The target was a putative 3-methyladenine DNA glycosylase, a type of enzyme that removes alkylated bases from DNA. Its binding site combined a hydrophobic patch with proline-containing loops and several charged side chains.

Target sequence: MEKTEDFYWRSPLRVAPELIGAVVSHAGVSLEIVETEAYLGADDAASHARSGPTPRCLSMFGPVGRAYIYRSYGIHLCFNVVCHAPEAGGAVLVRAGRVTSGRDLAAQRRGGSKGLADGPGKLAQCLALTPQLDGSCLQSGPIFLERPTPLDSDLIEVGRRIGISQNEAAPFRFWLSGSPYVSRTSS

The starting minibinder, 68 residues long: MSPALRRYQALRDEVTAEIQAHDDDFNAAYALVGSKGALRRLVEDAGRRLDALYERQDRIDRIIRRLQ

The two are predicted to dock like this:
Amino acid sequence: MEKTEDFYWRSPLRVAPELIGAVVSHAGVSLEIVETEAYLGADDAASHARSGPTPRCLSMFGPVGRAYIYRSYGIHLCFNVVCHAPEAGGAVLVRAGRVTSGRDLAAQRRGGSKGLADGPGKLAQCLALTPQLDGSCLQSGPIFLERPTPLDSDLIEVGRRIGISQNEAAPFRFWLSGSPYVSRTSS
Amino acid sequence: MSPALRRYQALRDEVTAEIQAHDDDFNAAYALVGSKGALRRLVEDAGRRLDALYERQDRIDRIIRRLQ
Repeated sequence: MEKTEDFYWRSPLRVAPELIGAVVSHAGVSLEIVETEAYLGADDAASHARSGPTPRCLSMFGPVGRAYIYRSYGIHLCFNVVCHAPEAGGAVLVRAGRVTSGRDLAAQRRGGSKGLADGPGKLAQCLALTPQLDGSCLQSGPIFLERPTPLDSDLIEVGRRIGISQNEAAPFRFWLSGSPYVSRTSS
Repeated sequence: MSPALRRYQALRDEVTAEIQAHDDDFNAAYALVGSKGALRRLVEDAGRRLDALYERQDRIDRIIRRLQ
């Protein structure tokens, strides 16, 4: 039987689509992941880790199956799941989810009930994530990630990542086909 | 440097070159993809190849450490 750690000891290109349907829980809210992006280590120009480990991205090179949380543009938090082959570095950005439990609390945190977690900053707000949770083990908490039963790969769409200026053509974004909870692109 | 260490250093350089070339090779294949099914297979295969390359790198690095 494969251990939970072995699931995360793989490239983000393999883990990201397989996290679709996983449930993330923190601070009274649970949500089902509907959209992810893969960020590779030194071999991905769009990755924080492209130049190797720095204080900002050190978690991406650390133990797998842990949260990597950072503040984007000084405005919102991004929640990532660390996963990589040995020494490779990498993470999966959790971009969007469907709130499955604690919807009223999530709406309070968001200041409304529409589009609760259809973007990475919104998702982090629903879950009440803080920078101090960076490095937390996703199996022991306080952030819990429950992996799904694998979905049929035909249900997983693949396309370009959003909001990056390097390696922008790479098809490293994955989402649940037909889901209304997937993030919206802005122009 | 011993002959064994020199040989394994050369193999290590080959793996580094394969990892560095992977992005360009992937982009070239991606430019030719004509269906959603082919795109899914390409991305899945890329992930498996990267895992194999890094596992090979790790094995070579362990051998080099023993020879030093």

The binder's first helix met the target loop around Pro171, while its second ran from target Glu157, past Leu13 and Arg14, to Pro86 and Glu87. All structures and binding effects here were computed rather than measured, and may be mistaken.

## Mutant 1: Tyr54Ser

Tyr54Ser, in the second helix, scored far below the starting design. The tyrosine had rested against target Ala85 and Ala88, and with serine the binder could not be placed reliably. Serine was probably too small to cover that surface.

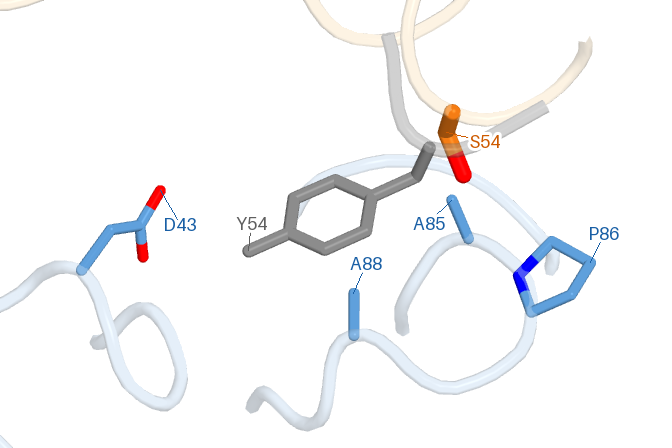
Tyr54Ser overlaid on the earlier pose, with the old side chain gray, the new one orange, and target Asp43, Ala85, Pro86 and Ala88 blue. Throughout, dashed lines are the polar contacts of just the one model drawn; the text follows the consensus of the predictions, so the two can differ.

## Mutant 2: Tyr30Ala

In the first helix, Tyr30Ala gave a poorer predicted binder than the start. Tyrosine had hydrogen-bonded to the backbone of target Ala169 and leaned on Pro171. Alanine made no lasting contact, apparently lacking the reach.

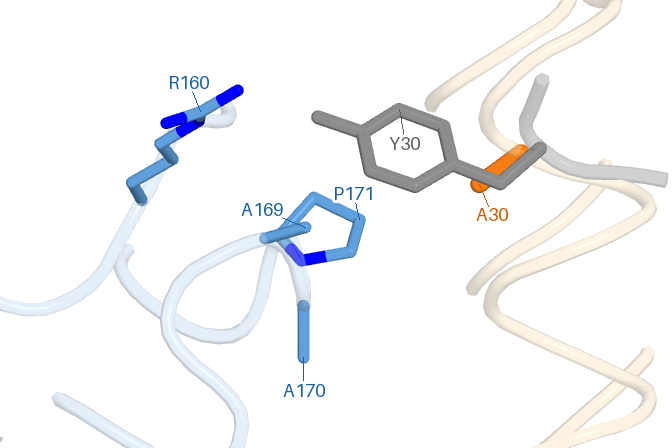
Tyr30Ala beside target Ala169 and Pro171.

## Mutant 3: Val33Ser, Val43Tyr, Asp51Arg

With Val33Ser, Val43Tyr and Asp51Arg, the modelled interaction became much weaker than at the start, and no dependable pose emerged. Val33, in a binder loop, had made no steady contact. On the second helix, Val43 had nestled against target Leu13 and Phe174, and Asp51 had formed a salt bridge with target Arg14. Crowding and charge repulsion were both plausible, but this mutant could not separate them.

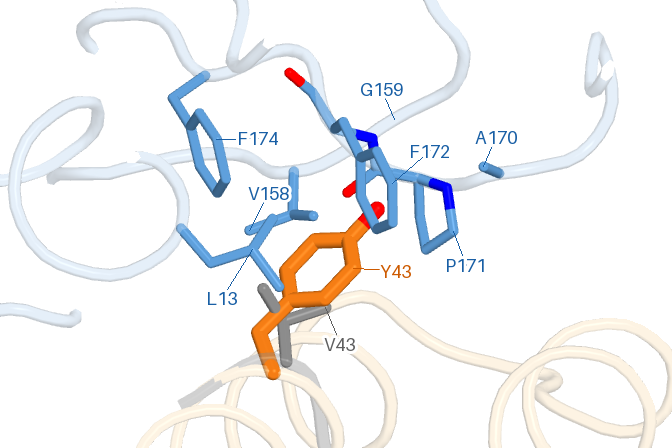
Val43Tyr overlaid on the earlier pose, near target Leu13, Pro171 and Phe174.

## Mutant 4: Arg48Val

The second-helix mutation Arg48Val scored about level with the start and was not kept. Both side chains lay against target Arg14. Valine removed a close pairing of positive charges, yet that brought no evident net benefit.

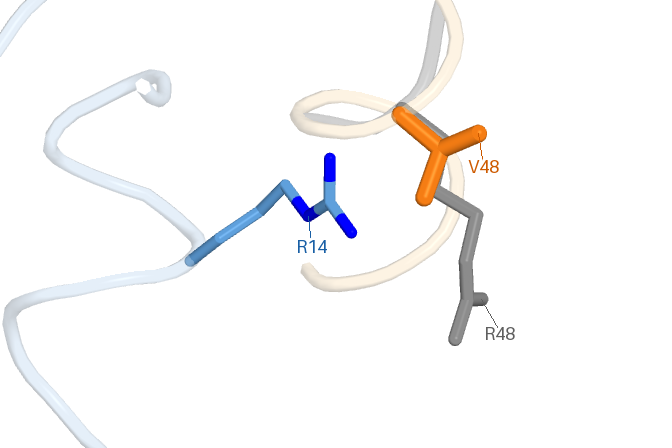
Arg48Val next to target Arg14.

## Mutant 5: Glu55Met

Glu55Met made a better predicted binder than the start and became the best design so far. The glutamate, on the second helix, had no stable partner on the target, whereas methionine reached target Pro86. Its flexible, nonpolar side chain probably suited the proline ring.

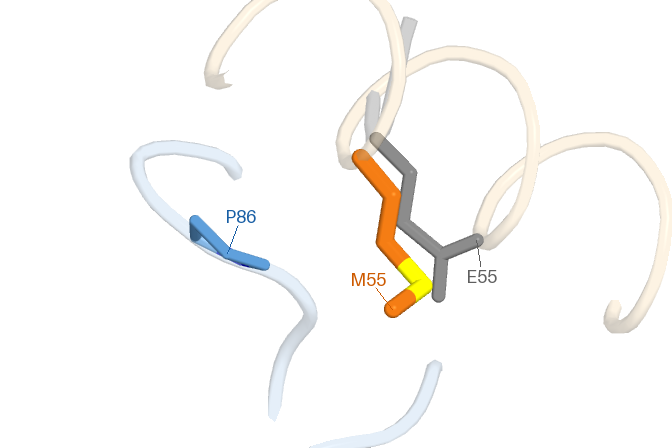
Glu55Met beside target Pro86.

## Mutant 6: Arg40Leu

Adding Arg40Leu strengthened the modelled interaction further, and the mutation was carried forward. From the second helix, arginine had formed a salt bridge with target Asp154, hydrogen-bonded to the Ser153 backbone and touched Val158. Leucine instead settled among target Pro17, Ser153, Ile156, Val158 and Phe174. Filling this largely hydrophobic patch seemed worth more than the lost polar bonds, which must compete with water.

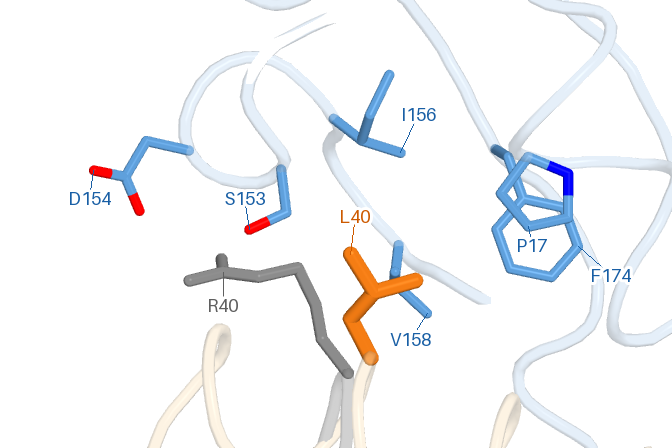
Arg40Leu among target Pro17, Ser153, Asp154, Ile156, Val158 and Phe174.

## Mutant 7: Ile19Thr, Lys36Glu, Arg48Asn

Together, Ile19Thr, Lys36Glu and Arg48Asn scored far below the best design so far, leaving the binder's placement uncertain. Ile19, in the first helix, had only grazed target Asp43. In the second, Lys36 had formed a salt bridge with target Glu157, and Arg48 had lain against target Arg14. Turning that bridge into a repulsion was a likely cause, though it was never tested alone.

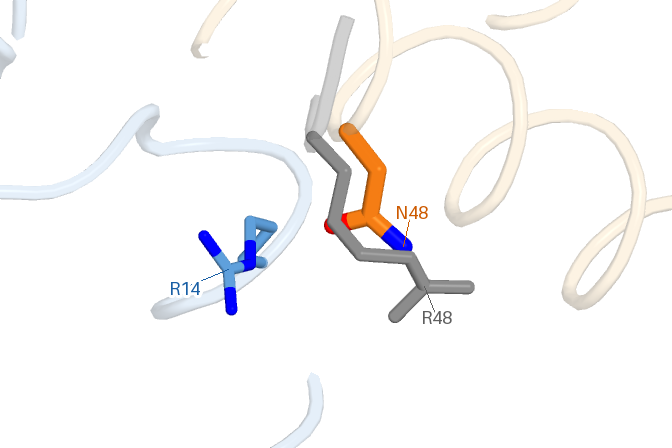
Arg48Asn overlaid on the earlier pose, beside target Arg14.

## Mutant 8: Arg48Tyr

The Arg48Tyr mutant was expected to be a weaker binder than the best design so far, and was set aside. Tyrosine stayed against target Arg14 and replaced the like-charge pairing with a hydrogen bond, while binder Leu50 gained contact with target Leu40. These seemingly favorable contacts did not explain the result.

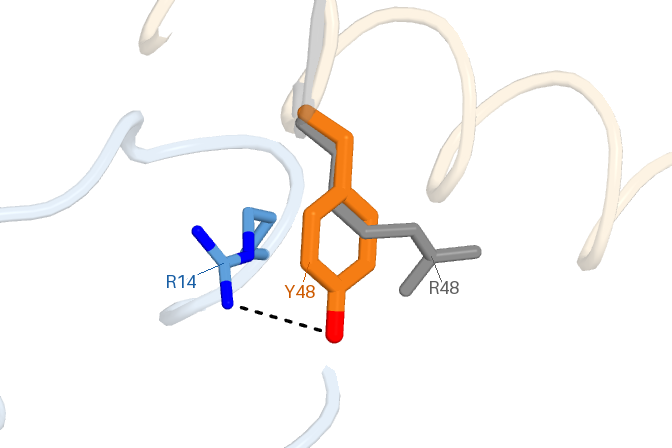
Arg48Tyr next to target Arg14.

## Mutant 9: Ile19Lys, Arg48Tyr, Asp58Tyr

Together, Ile19Lys, Arg48Tyr and Asp58Tyr scored above the best design so far, and all three were kept. Lys19, like isoleucine, merely brushed target Asp43, and Tyr48 again hydrogen-bonded to target Arg14. On the second helix, Asp58 had touched target Pro86 while holding a negative charge near Glu87. Tyr58 lay against both, and binder Arg65 gained a salt bridge to that glutamate.

Since Arg48Tyr alone had scored lower, replacing the acid at position 58 was a plausible source of the gain, but no mutant isolated it.

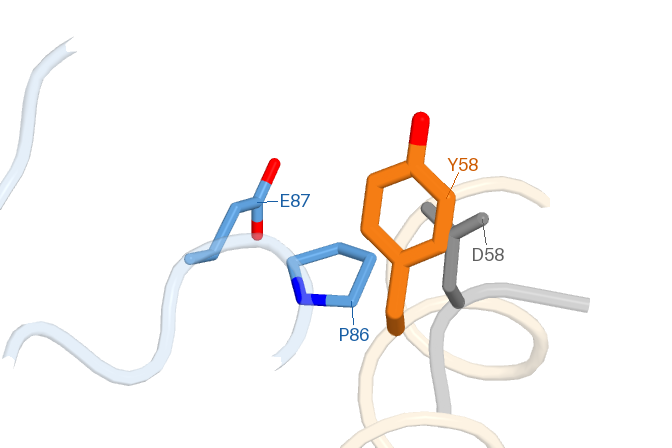
Asp58Tyr beside target Pro86 and Glu87.

## Mutant 10: Leu39Arg, Val43Arg, Leu50Tyr

Combining Leu39Arg, Val43Arg and Leu50Tyr in the second helix produced a far poorer predicted binder than the best design so far, with no trustworthy pose. Leu39 had covered target Val158 and Pro171, Val43 had met target Leu13 and Phe174, and Leu50 had skimmed target Leu13 and Leu40. Long, charged arginines probably fitted this hydrophobic surface badly, although each mutation's share remained unknown.

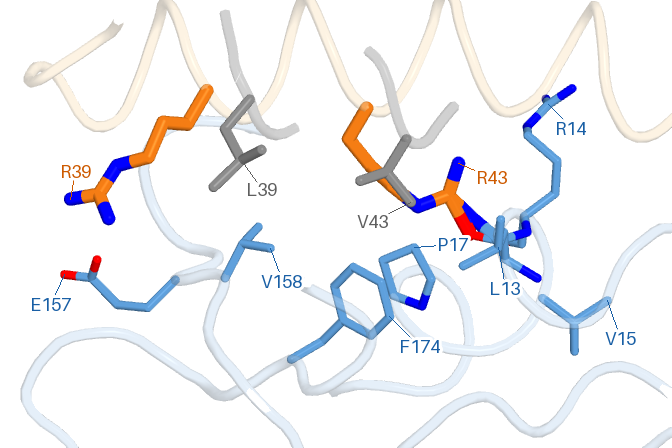
Val43Arg and Leu39Arg near target Leu13, Val158 and Phe174.

## Mutant 11: Tyr54His

Tyr54His left the modelled interaction essentially unchanged, so tyrosine stayed. In the best design so far, Tyr54 hydrogen-bonded to target Asp43 and pressed against both it and Ala88. Histidine retained the hydrogen bond and the Ala88 contact, suggesting that a smaller polar ring could serve. Elsewhere, binder Phe26 lost touch with target Phe172.

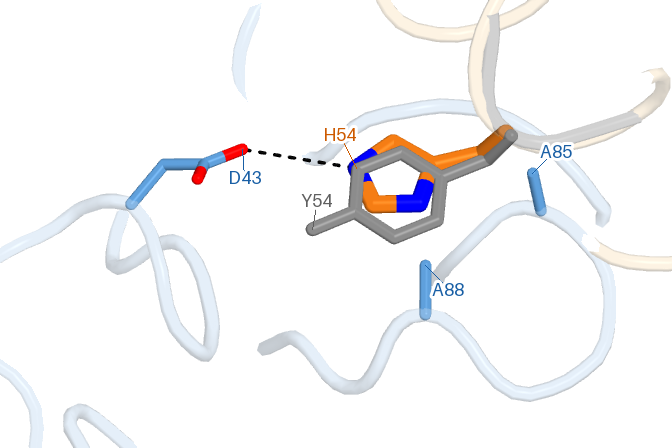
Tyr54His with target Asp43, Ala85 and Ala88.

## Mutant 12: Phe26Leu

Phe26Leu, in the first helix, scored far below the best design so far. Phenylalanine had rested on target Pro171 and Phe172, but leucine held no steady contact, and binder Tyr30 lost its hydrogen bond to target Ala169. Hydrophobicity alone was apparently insufficient without the ring's reach and flat shape.

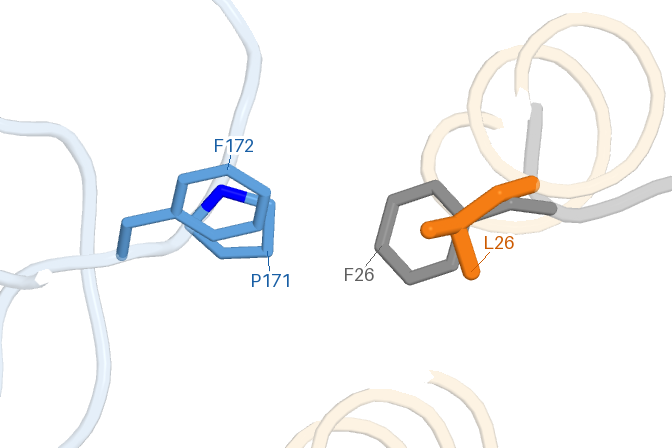
Phe26Leu beside target Pro171 and Phe172.

## Mutant 13: Asp51Arg

On its own, Asp51Arg was expected to give a much weaker binder than the best design so far. Aspartate had fitted against target Arg10 and Ser11, hydrogen-bonded to the Ser11 backbone and paired with Arg14. With arginine, no reliable pose was found, probably because a positive charge now faced a positive patch. This mutation may also have been enough to account for mutant 3.

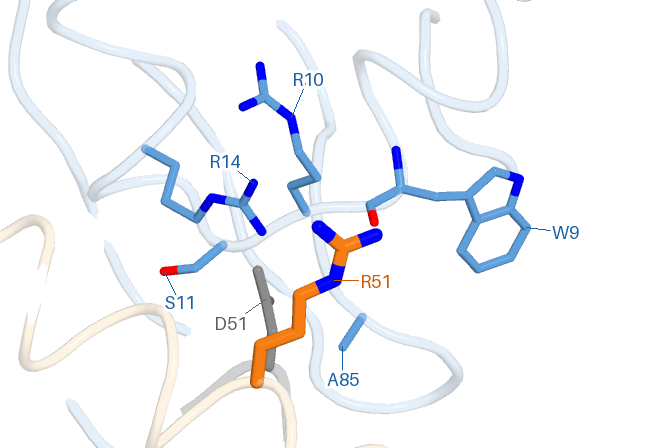
Asp51Arg overlaid on the earlier pose, near target Arg10, Ser11 and Arg14.

## Mutant 14: Tyr30Met

Tyr30Met scored on a par with the best design so far and was not adopted. Methionine gave up the hydrogen bond to target Ala169 but still reached Pro171. Alanine had lost both and scored lower, so covering the proline appeared to be this position's main contribution.

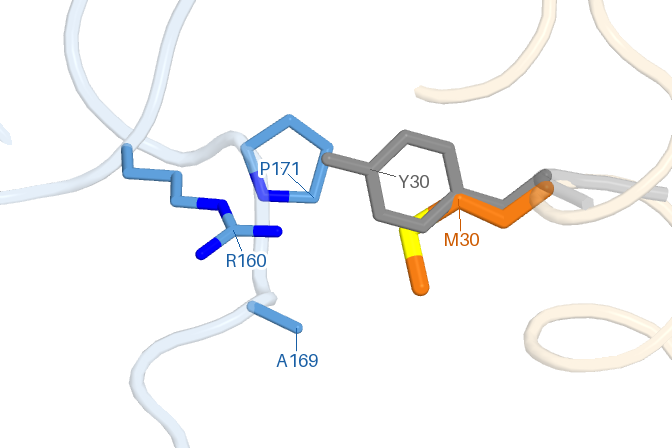
Tyr30Met with target Arg160, Ala169 and Pro171.

## Mutant 15: Lys36Arg, Tyr54Ser, Arg65Gln

With Lys36Arg, Tyr54Ser and Arg65Gln, the modelled interaction was weaker than in the best design so far. Arg36 still touched target Glu157, but the salt bridge moved from there to Asp154, and backbone hydrogen bonding shifted from Asp154 to Ser153 and Ile156. Ser54 scarcely reached target Ala85 and Ala88 and lacked the bond to Asp43, while Gln65 lost the bridge to target Glu87. Mutant 1 made serine a likely contributor, though the other mutations' effects were unresolved.

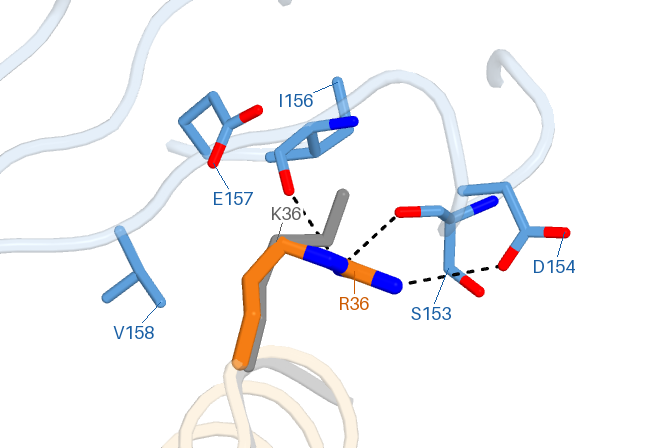
Lys36Arg near target Ser153, Asp154, Ile156 and Glu157.

## Mutant 16: Met55Phe

Met55Phe yielded a predicted binder comparable to the best design so far, and methionine was retained. Phenylalanine kept the contact with target Pro86 and added Trp9 and Ala85, while binder Phe26 parted from target Phe172. Broader local contact did not translate into an overall gain.

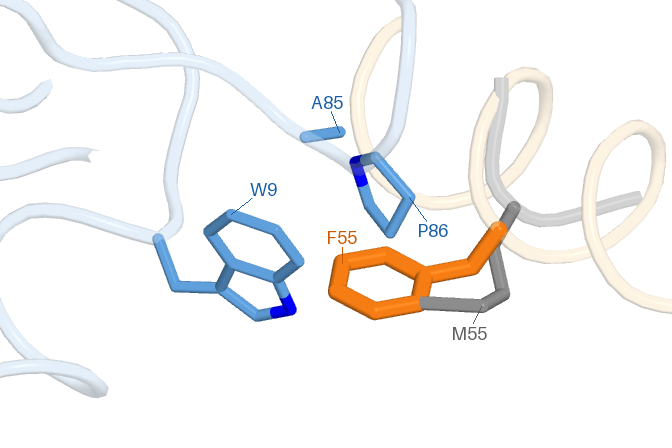
Met55Phe among target Trp9, Ala85 and Pro86.

## The final design

Mutant 9 was the best design overall, carrying Ile19Lys, Arg40Leu, Arg48Tyr, Glu55Met and Asp58Tyr. It scored far above the start, and its interface was predicted with confidence.

Final sequence: MSPALRRYQALRDEVTAEKQAHDDDFNAAYALVGSKGALLRLVEDAGYRLDALYMRQYRIDRIIRRLQ

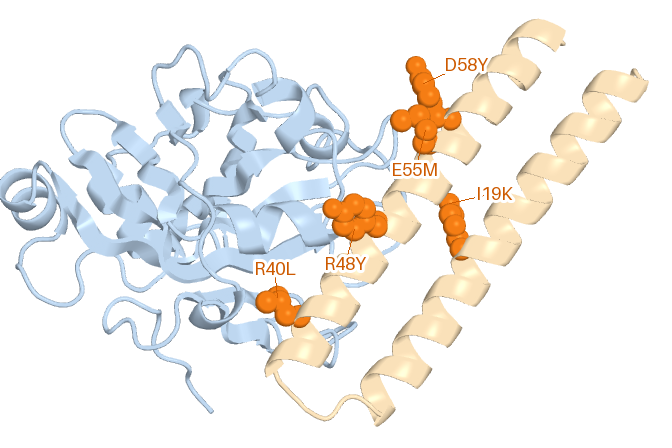
The final complex, with the target pale blue, the binder pale orange and side chains that differ from the start as orange spheres.

## What this target wanted from a binder

The predictions favored a nonpolar center, with binder Leu39, Leu40 and Val43 covering the patch around target Leu13, Val158 and Phe174. Over target Pro171, they preferred phenylalanine at binder position 26 and a long side chain, tyrosine or methionine, at 30. Position 54 suited a hydrogen-bonding ring, and 55 a sizeable hydrophobic group against target Pro86.

Around these contacts, the favored design matched charges: binder Asp51 with target Arg14 and, on less direct evidence, binder Lys36 and Arg65 with target Glu157 and Glu87. Tyr58 was supported only as part of a combination, and neither single mutation at position 48 helped.

The predictions argued against very small side chains at 30 and 54, leucine at 26 and arginine at 51. Combined mutations also cautioned against an acid at 36, arginine at 39, and bulky or charged residues at 43.